How do you grip a protein surface that is mostly strands and crowded with charges of both signs? That is the problem posed by this site on large ribosomal subunit protein bL21 from Thermotoga maritima, where glutamates and lysines lie among tyrosines and aliphatic side chains. A binder has to cover the greasy parts while accommodating the charges beside them.

Here the binder is an antibody Fv, and each trial compares a variant with the best design so far. All structures and outcomes are computed, and none has been confirmed by experiment.

Target: MLYAIVETAGRQYRVEEGKILYTEKQKDYSPGDEIVFDRVVFVRKDGEVLVGKPYVEGAKVVGKVLEHAKARKVKTVKYRPRKNSKVEKGHRQWYTAIKIEKIEL

Starting design: VH: QVQLVQSGAEVKKPGASVKVSCKASGYTFTIYSMHWVRQAPGQGLEWMGRIIPDFGVTKYAPRLQDRVTMTRDTSTSTVYMELSSLRSEDTAVYYCARDGFSSLAYWGQGTTVTVSS VL: DVVMTQSPLSLPVTLGQPASISCKSSQSLLGRTGENYLNWFQQRPGQSPRRLIYEASNRDSGVPDRFSGSGSGTDFTLKISRVEAEDVGVYYCMQDMQTPFTFGQGTRLEIK

Predicted starting complex, target first:
């Protein structure tokens, strides 16, 4: 079993080779671009563990941007105390889908 | 064990539409792209497009973009490919294929679609 | 679109002898981090394609070690060190560097 935890934009994500990682929008990248995560906090490879201090030296994770997409709508309920009413509104969050190609050590 | 099981053979007339299903099992459906590839009789392979199942986001081959639609049902782990305005040259075996390390690691059994008058 | 060109298109081989299939792309398949976006597939008569090789040289699980892939950039080769009867079929290279993904024309391997 091989996986890593990478840090990007102040968030940590678990990644595995061949799987799609969903992050907050990576605005500087377009579909088809390669992206490299070089802030690797943790790696597990079979029975071995590498823990970063703060990052695992020499480790990087290579991905390929598939798409930027809006997530499905999320309903929010607002209460207006003086009007005593509920307002439903949908809004979408942008995500970037990234195929993880390789975890290099 | 990864399995991709496709719907049965179809015979269609020109101008009709066909919808082929691909039911996935043995893995987490939402974390791998699913692709469709077709093969006309005696011919090579043509990539038609792919769908990212979690959001249903698609990318289609430009040649087919105006006639192909890919959808999914996450509750049944099933991907669908619909091809409209069928022509005789759309006669082919249609395959679904899932990513793995790199692309198209696992393939369905194929669905024969015959378009004839 | 990236054009993939295979040679030969027909490959008669004697059992136990080596076979070699060339695949050339119209543009480089080498990613900026060193990966080649090139895959090899085998299609036995009446069967679905089966991936043999990914990233130019990585053999898929369960693929016999007599199969090997090599090359980089625009020139790639699939080799079979000793052809067996079960190797009869059509072999395709495919690029997955950019959409649309594109295949070579296929190489039909036959026992002579």
């Amino acid at each position: 079993m091989l996986y890593a935890i990478v840090e990007t934009a102040g968030r940590q994500y678990r990644v595995e080779e061949g799987k799609i990682l969903y992050t907050e929008k990576q605005k500087d990248y377009s579909p088809g671009d390669e992206i490299v995560f070089d802030r690797v906090v943790f790696v597990r490879k079979d029975g071995e563990v590498l823990v970063g201090k703060p990052y695992v030296e020499g480790a990087k994770v290579v991905g390929k941007v598939l798409e930027h997409a809006k997530a499905r709508k999320v309903k929010t309920v607002k209460y207006r105390p003086r009007k005593n009413s509920k307002v439903e509104k949908g809004h979408r969050q942008w995500y970037t889908a990234i195929k993880i190609e390789k975890i290099e050590l | 064990q990864v399995q991709l099981v496709q719907s049965g053979a179809e015979v269609k007339k020109p101008g009709a539409s066909v919808k082929v299903s691909c039911k996935a099992s043995g893995y987490t459906f939402t974390i791998y792209s699913m692709h469709w590839v077709r093969q006309a009789p005696g011919q090579g392979l043509e990539w038609m497009g792919r769908i990212i199942p979690d959001f249903g986001v698609t990318k289609y081959a430009p040649r087919l973009q105006d006639r192909v639609t890919m959808t999914r049902d996450t509750s049944t782990s099933t991907v669908y490919m619909e091809l409209s305005s069928l022509r005789s040259e759309d006669t082919a075996v249609y395959y679904c294929a899932r990513d793995g390390f790199s692309s198209l690691a696992y393939w369905g059994q194929g669905t024969t679609v015959t378009v004839s008058s | 679109d990236v054009v993939m060109t295979q040679s030969p298109l027909s490959l008669p081989v004697t059992l136990g002898q080596p076979a070699s299939i060339s695949c050339k792309s119209s543009q480089s398949l080498l990613g900026r981090t060193g990966e080649n976006y090139l895959n090899w597939f085998q299609q036995r008569p009446g069967q679905s394609p089966r991936r043999l090789i990914y990233e130019a040289s990585n053999r898929d699980s369960g693929v016999p070690d007599r199969f090997s892939g090599s090359g980089s950039g625009t020139d790639f080769t699939l080799k079979i060190s000793r052809v067996e009867a079960e190797d009869v079929g059509v072999y395709y290279c495919m690029q997955d560097m950019q959409t649309p993904f594109t295949f070579g024309q296929g190489t039909r391997l036959e026992i002579k």

Residues are numbered sequentially along each chain, not by an antibody scheme.

## Trial 1: Light-chain Glu35

Light-chain Glu35, in CDR-L1, sits close to the target's Glu34 and Glu104. Would isoleucine in place of Glu35 strengthen the grip?

Result: Yes, predicted binding is far stronger, and this becomes the best design so far. The isoleucine rests against target Glu101. The gain probably comes from taking a negative charge out of an acidic patch, perhaps helped by the new packing.

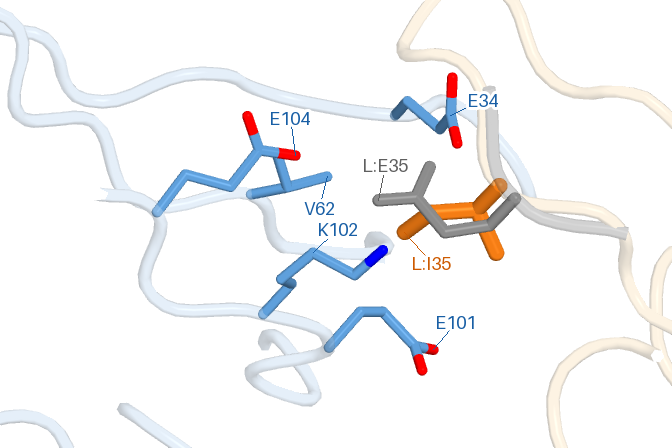
Isoleucine (orange) in place of light-chain Glu35 (gray), with target Glu34, Val62, Glu101, Lys102 and Glu104 in blue. Here and below, any dashes link polar atoms that lie close in one sampled model; the description keeps to bonds found in a majority of the models.

## Trial 2: Heavy-chain Gly100

Heavy-chain Gly100, in CDR-H3, only grazes target Gly18 and Lys99. Does isoleucine in place of Gly100 make binding tighter or looser?

Result: Far looser, by prediction. The isoleucine finds no lasting contact with the target. The loop may depend on glycine's small size or its backbone flexibility.

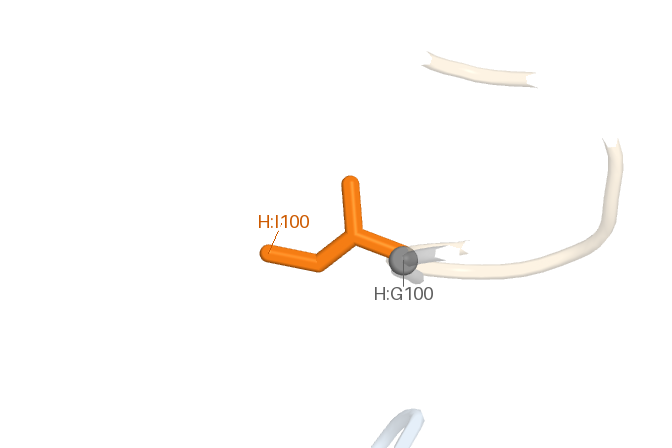
Isoleucine in place of heavy-chain Gly100, with no target residue near enough to show.

## Trial 3: Heavy-chain Tyr32

Heavy-chain Tyr32, in CDR-H1, lies against target Gly18 and Lys19. Is there any benefit from valine in place of Tyr32?

Result: None, it is a large predicted liability. Valine just brushes target Gly18, Lys19 and Ile20. Elsewhere, heavy-chain Arg50 loses its salt bridge to target Glu67, heavy-chain Ile52 loses contact with that same glutamate, and heavy-chain Ser102 loses its hydrogen bond to target Lys99. The tyrosine ring seems to help seat the whole heavy chain.

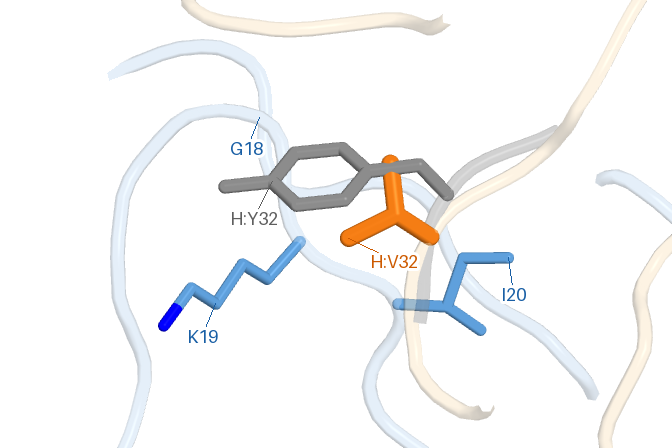
Valine in place of heavy-chain Tyr32, beside target Gly18, Lys19 and Ile20.

## Trial 4: Heavy-chain Gly100 again

Heavy-chain Gly100 is in faint contact with target Gly18 and the positively charged Lys99. Does aspartate in place of Gly100 hurt binding?

Result: Yes, predicted binding suffers badly. The variant cannot be placed reliably on the target, so its contacts are unknown. Since a greasy and an acidic side chain both fare poorly, the trouble may be having a side chain here at all.

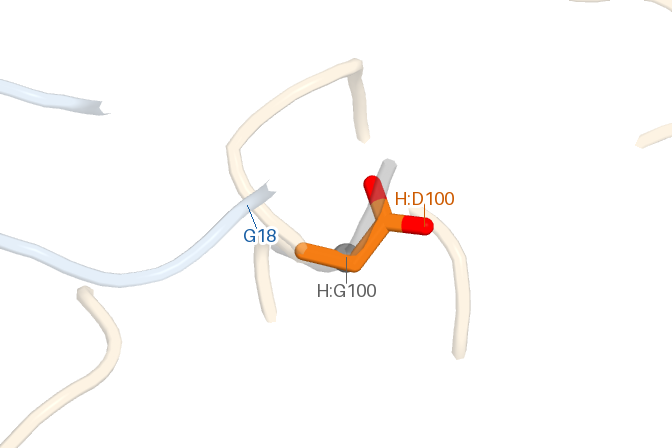
Aspartate in place of heavy-chain Gly100, overlaid on the earlier design's pose near target Gly18.

## Trial 5: Light-chain Glu55

Light-chain Glu55, in CDR-L2, sits near the like charge of target Glu101. Would aspartate in place of Glu55 strengthen the grip?

Result: No, predicted binding stays roughly where it was, and glutamate is kept. The shorter aspartate still holds a negative charge near target Glu101, which probably explains why so little changes.

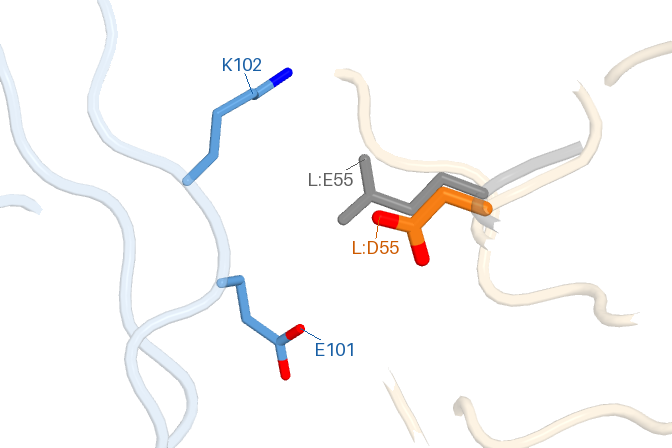
Aspartate in place of light-chain Glu55, with target Glu101 and Lys102.

## Trial 6: Heavy-chain Tyr32 again

The ring of heavy-chain Tyr32 covers target Gly18 and Lys19. With glutamate in place of Tyr32, does the antibody bind more tightly or more loosely?

Result: Much more loosely in the prediction, with no trustworthy pose. A possible charge pairing with target Lys19 is apparently no substitute for a broad aromatic surface, which valine also lacks.

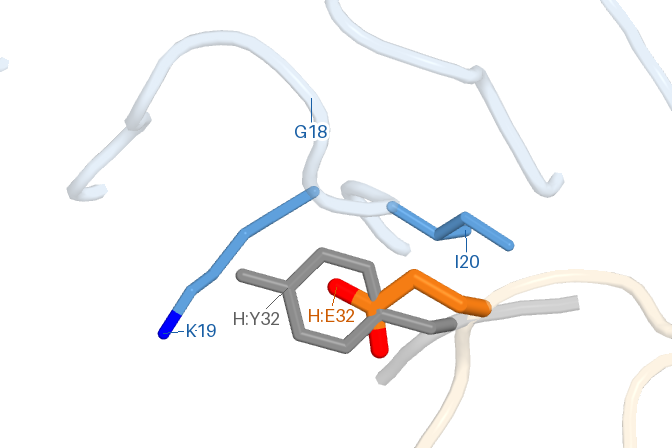
Glutamate in place of heavy-chain Tyr32, with target Gly18, Lys19 and Ile20.

## Trial 7: Heavy-chain Gly100 and light-chain Ile35

Heavy-chain Gly100 skims target Gly18 and Lys99, while light-chain Ile35 leans on target Glu101. Is anything gained from tyrosine in place of Gly100 together with lysine in place of Ile35?

Result: No, the pair carries a heavy predicted cost and leaves the pose uncertain. The earlier glycine replacements make tyrosine the natural suspect, but the lysine's effect cannot be separated out.

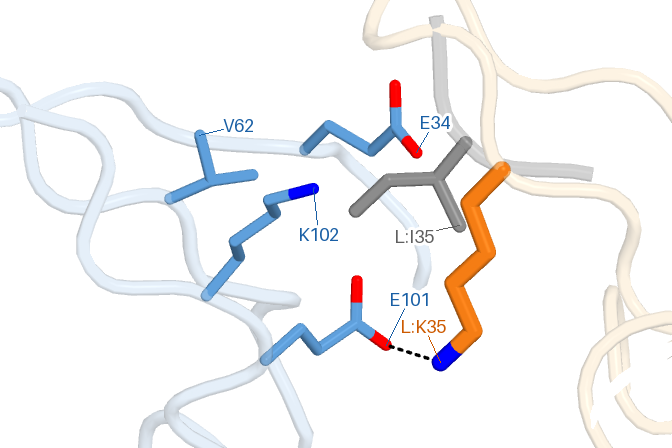
Lysine in place of light-chain Ile35, with target Glu34, Val62, Glu101 and Lys102.

## Trial 8: Heavy-chain Ser102 and light-chain Glu55

Heavy-chain Ser102, in CDR-H3, hydrogen-bonds through its backbone to target Lys99, and light-chain Glu55 lies near target Glu101. Does it hurt to put arginine in place of Ser102 and methionine in place of Glu55?

Result: Yes, computed binding falls sharply, and no dependable pose emerges. A long, positive arginine may fit poorly beside target Lys99, though either mutation could be responsible.

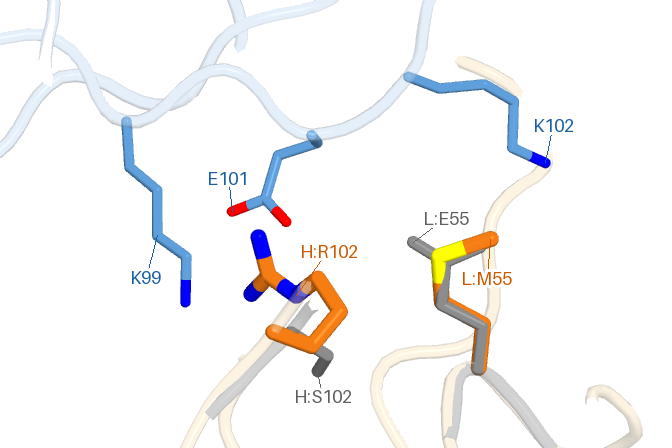
Arginine in place of heavy-chain Ser102 and methionine in place of light-chain Glu55, overlaid on the earlier pose with target Lys99, Glu101 and Lys102.

## Trial 9: Heavy-chain Phe55 and Ser102

Heavy-chain Phe55, in CDR-H2, nestles against target Tyr22, Ala71 and Tyr95, while heavy-chain Ser102 bonds to target Lys99. Would lysine in place of Phe55 plus valine in place of Ser102 strengthen the grip?

Result: No, the modelled grip is far weaker, and the contacts are too uncertain to read. Losing aromatic packing and crowding CDR-H3 are both plausible causes, and this trial cannot tell them apart.

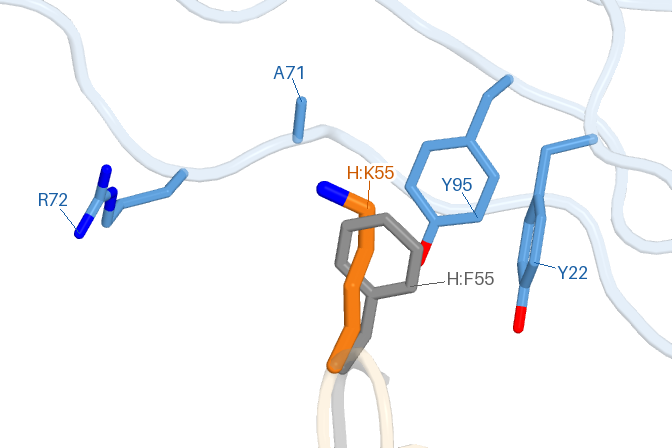
Lysine in place of heavy-chain Phe55, overlaid on the earlier pose with target Tyr22, Ala71, Arg72 and Tyr95.

## Trial 10: Light-chain Met97

Light-chain Met97, in CDR-L3, makes a backbone hydrogen bond to target Lys64. Does leucine in place of Met97 tighten or loosen binding?

Result: Neither; it is predicted to bind about as well, so methionine stays. Leucine keeps the bond, and the backbone of light-chain Asp96 also bonds to target Lys64, without evident benefit. A backbone contact plausibly tolerates an exchange of similar side chains.

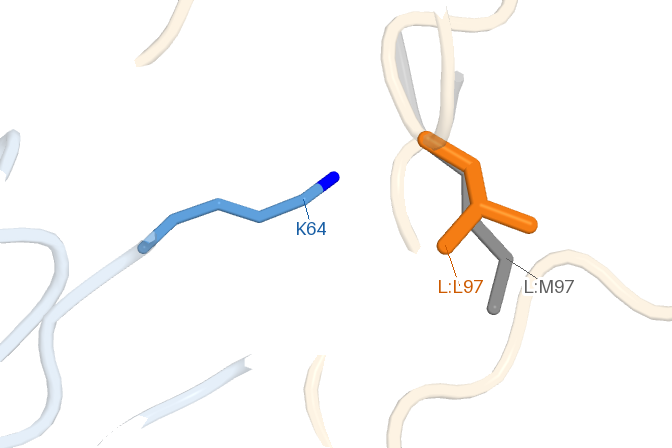
Leucine in place of light-chain Met97, next to target Lys64.

## Trial 11: Heavy-chain Ile52

Heavy-chain Ile52, in CDR-H2, fits against target Tyr22, Leu66 and Glu67. Is there any benefit from leucine in place of Ile52?

Result: None, it is a predicted liability. Leucine still meets target Leu66 and Glu67 but loses Tyr22, and a new backbone hydrogen bond from light-chain Asp96 to target Lys64 does not make up the difference. The two side chains are isomers, so the position of the branch probably matters.

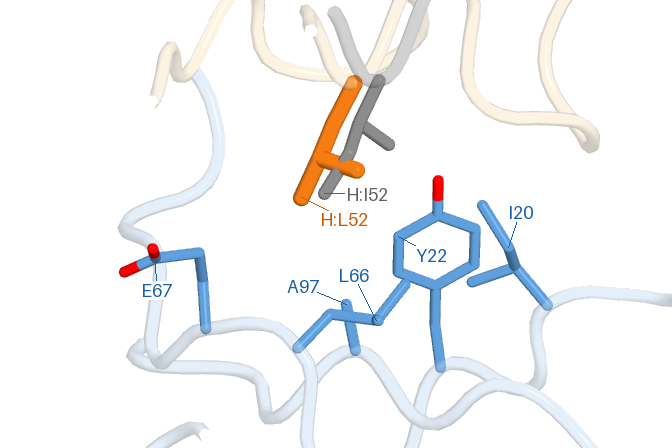
Leucine in place of heavy-chain Ile52, among target Ile20, Tyr22, Leu66, Glu67 and Ala97.

## Trial 12: Light-chain Thr33

Light-chain Thr33, in CDR-L1, hydrogen-bonds to target Glu34 through both backbone and side chain, and touches target Val62. Does aspartate in place of Thr33 hurt binding?

Result: Yes, predicted binding suffers greatly, and the antibody has no reliable placement. A likely reason is that aspartate cannot donate the hydroxyl's hydrogen bond and instead confronts target Glu34 with a like charge.

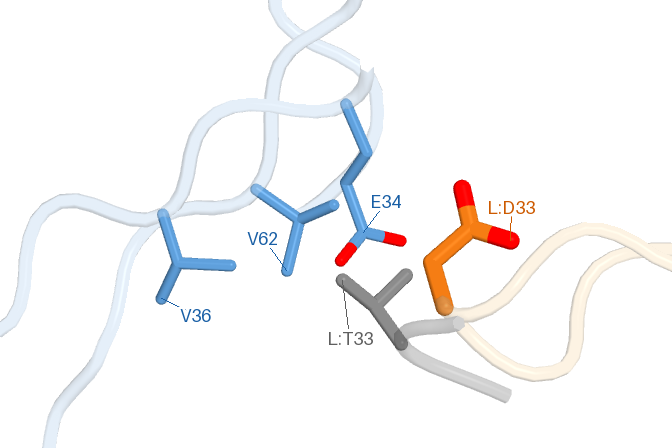
Aspartate in place of light-chain Thr33, with target Glu34, Val36 and Val62.

## Trial 13: Heavy-chain Ser103 and light-chain Thr33

Heavy-chain Ser103, in CDR-H3, lightly contacts target Lys99, while light-chain Thr33 engages target Glu34 and Val62. Would isoleucine in place of Ser103 with lysine in place of Thr33 strengthen the grip?

Result: No, the predicted grip is much weaker. Isoleucine still only grazes target Lys99. Lysine lies along target Glu34, Val36 and Val62 and keeps the backbone bond to Glu34, but the side-chain hydrogen bond is gone and no salt bridge replaces it. Light-chain Asp96 gains a backbone bond to target Lys64. Losing threonine's hydroxyl would fit both mutations at this position, although the isoleucine may share the blame.

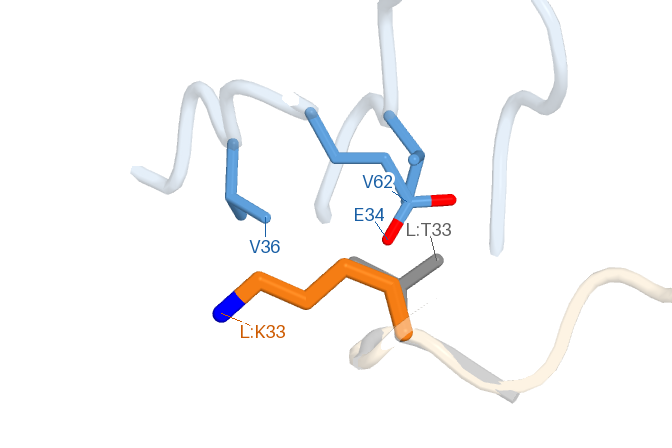
Lysine in place of light-chain Thr33, with target Glu34, Val36 and Val62.

## Trial 14: Heavy-chain Ser102 alone

Heavy-chain Ser102 offers its backbone to target Lys99. Does aspartate in place of Ser102 give tighter or looser binding?

Result: Far looser, as computed, with no credible pose to inspect. Target Glu17 and Glu101 are nearby and may repel the acid. The variants with arginine or valine here also fare badly, albeit alongside other mutations, so the broader need may be for something small and neutral.

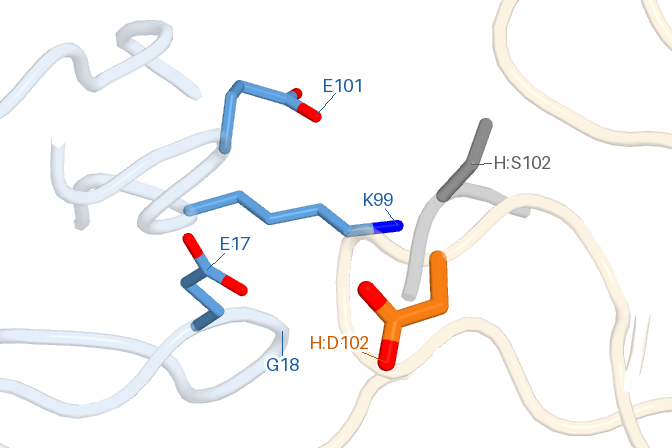
Aspartate in place of heavy-chain Ser102, overlaid on the earlier pose with target Glu17, Gly18, Lys99 and Glu101.

## Trial 15: Heavy-chain Ile31 and Phe101

Heavy-chain Ile31, in CDR-H1, touches target Lys19 and shares a backbone-to-backbone hydrogen bond with target Ile20. Heavy-chain Phe101, in CDR-H3, rests on target Glu17. Is there any benefit from aspartate in place of Ile31 together with leucine in place of Phe101?

Result: Yes, a predicted benefit, and both mutations join the best design so far. Aspartate keeps the old contacts and adds a salt bridge to target Lys19, while leucine still rests on target Glu17. The salt bridge is an appealing explanation, but neither mutation is tested alone, so the credit belongs to the pair.

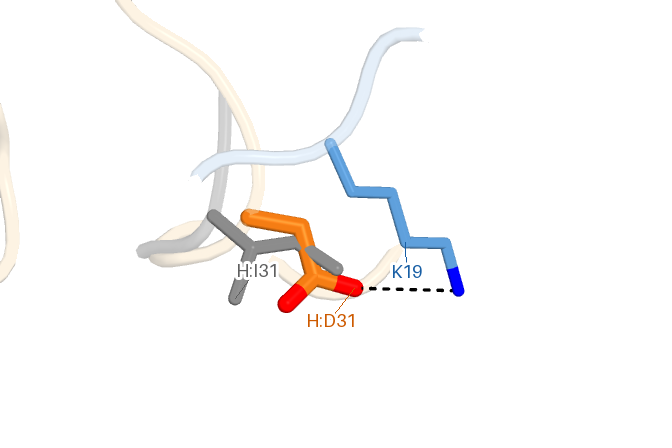
Aspartate in place of heavy-chain Ile31, beside target Lys19.

## Trial 16: Light-chain Glu55 and Asp96

In the best design so far, light-chain Glu55 sits near target Glu101 and forms a salt bridge with target Lys102. Light-chain Asp96, in CDR-L3, just reaches target Lys64. Does it hurt to put threonine in place of Glu55 and tyrosine in place of Asp96?

Result: Yes, expected binding drops steeply, and the pose is unresolved. Each mutation removes an acid near a target lysine, which may cost attraction, but their separate effects are unknown.

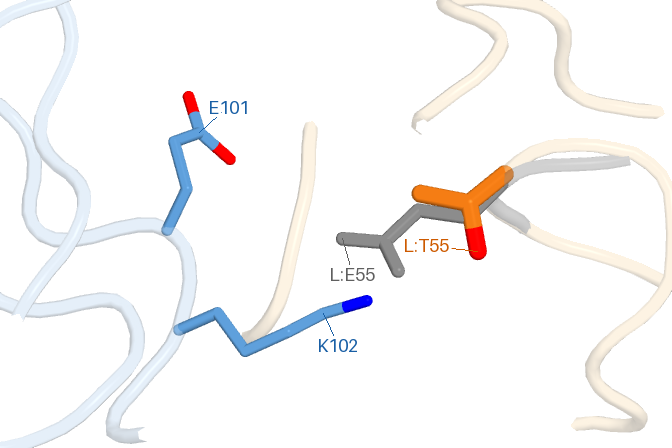
Threonine in place of light-chain Glu55, overlaid on the earlier pose with target Glu101 and Lys102.

## Trial 17: Heavy-chain Asp54

Heavy-chain Asp54, in CDR-H2, lies against target Tyr22. Would methionine in place of Asp54 strengthen the grip?

Result: Yes, it strengthens predicted binding, and the mutation is kept. Methionine also lies against target Tyr22, and neighbouring heavy-chain Phe55 gains a contact with target Ala69. A flexible, nonpolar side chain probably suits the aromatic ring better than a carboxylate, which is costly to strip of water.

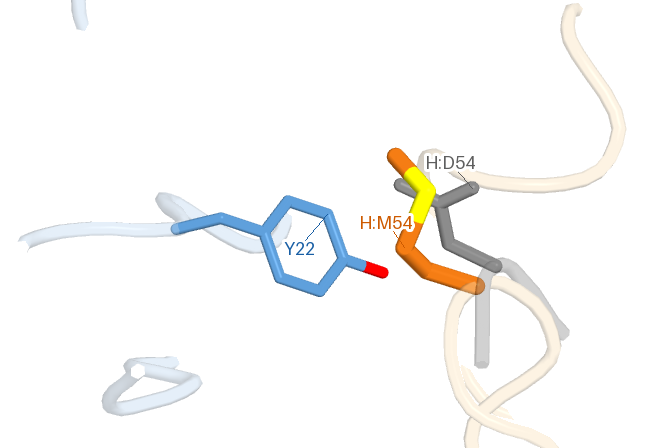
Methionine in place of heavy-chain Asp54, beside target Tyr22.

## What this target wants

The best design overall carries isoleucine in place of light-chain Glu35 and, in the heavy chain, aspartate in place of Ile31, methionine in place of Asp54 and leucine in place of Phe101. It is predicted to bind far better than the starting design, and its interface is modelled with confidence.

Final design: VH: QVQLVQSGAEVKKPGASVKVSCKASGYTFTDYSMHWVRQAPGQGLEWMGRIIPMFGVTKYAPRLQDRVTMTRDTSTSTVYMELSSLRSEDTAVYYCARDGLSSLAYWGQGTTVTVSS VL: DVVMTQSPLSLPVTLGQPASISCKSSQSLLGRTGINYLNWFQQRPGQSPRRLIYEASNRDSGVPDRFSGSGSGTDFTLKISRVEAEDVGVYYCMQDMQTPFTFGQGTRLEIK

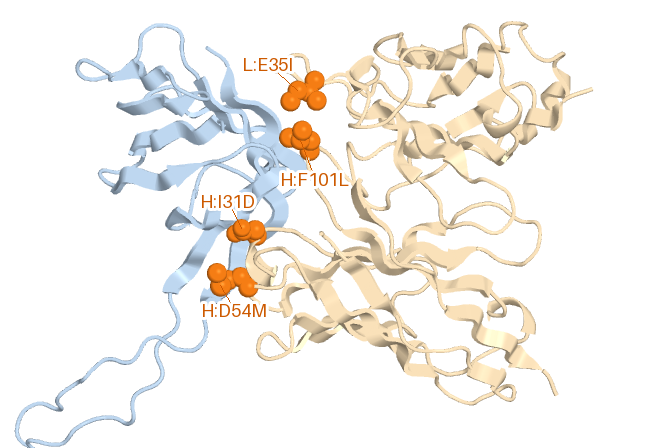
The final complex, with the target in pale blue, the binder in pale orange and the side chains that differ from the start as orange spheres.

The predictions favor nonpolar side chains around target Tyr22: isoleucine at heavy-chain position 52, where even leucine does worse, and methionine at 54, alongside the ring of heavy-chain Phe55. They also favor keeping the aromatic heavy-chain Tyr32 over target Gly18 and Lys19.

Charge works best when matched locally. In the final model, heavy-chain Asp31, Arg50 and Asp99 pair with target Lys19, Glu67 and Lys99, respectively. Around target Glu34, the predictions favor neutral side chains, with light-chain Thr33 and Tyr37 supplying hydrogen bonds and light-chain Ile35 packing nearby. In CDR-H3 they favor small residues, heavy-chain Gly100 and Ser102, whose backbones meet target Lys99.

Conservative swaps at light-chain positions 55 and 97 make little predicted difference. The changes to avoid, on this evidence, are acids at light-chain positions 33 and 35 or heavy-chain position 102, loss of the ring at heavy-chain position 32, and an added side chain at heavy-chain position 100. A nearby target lysine is not, by itself, reason enough to introduce an acid.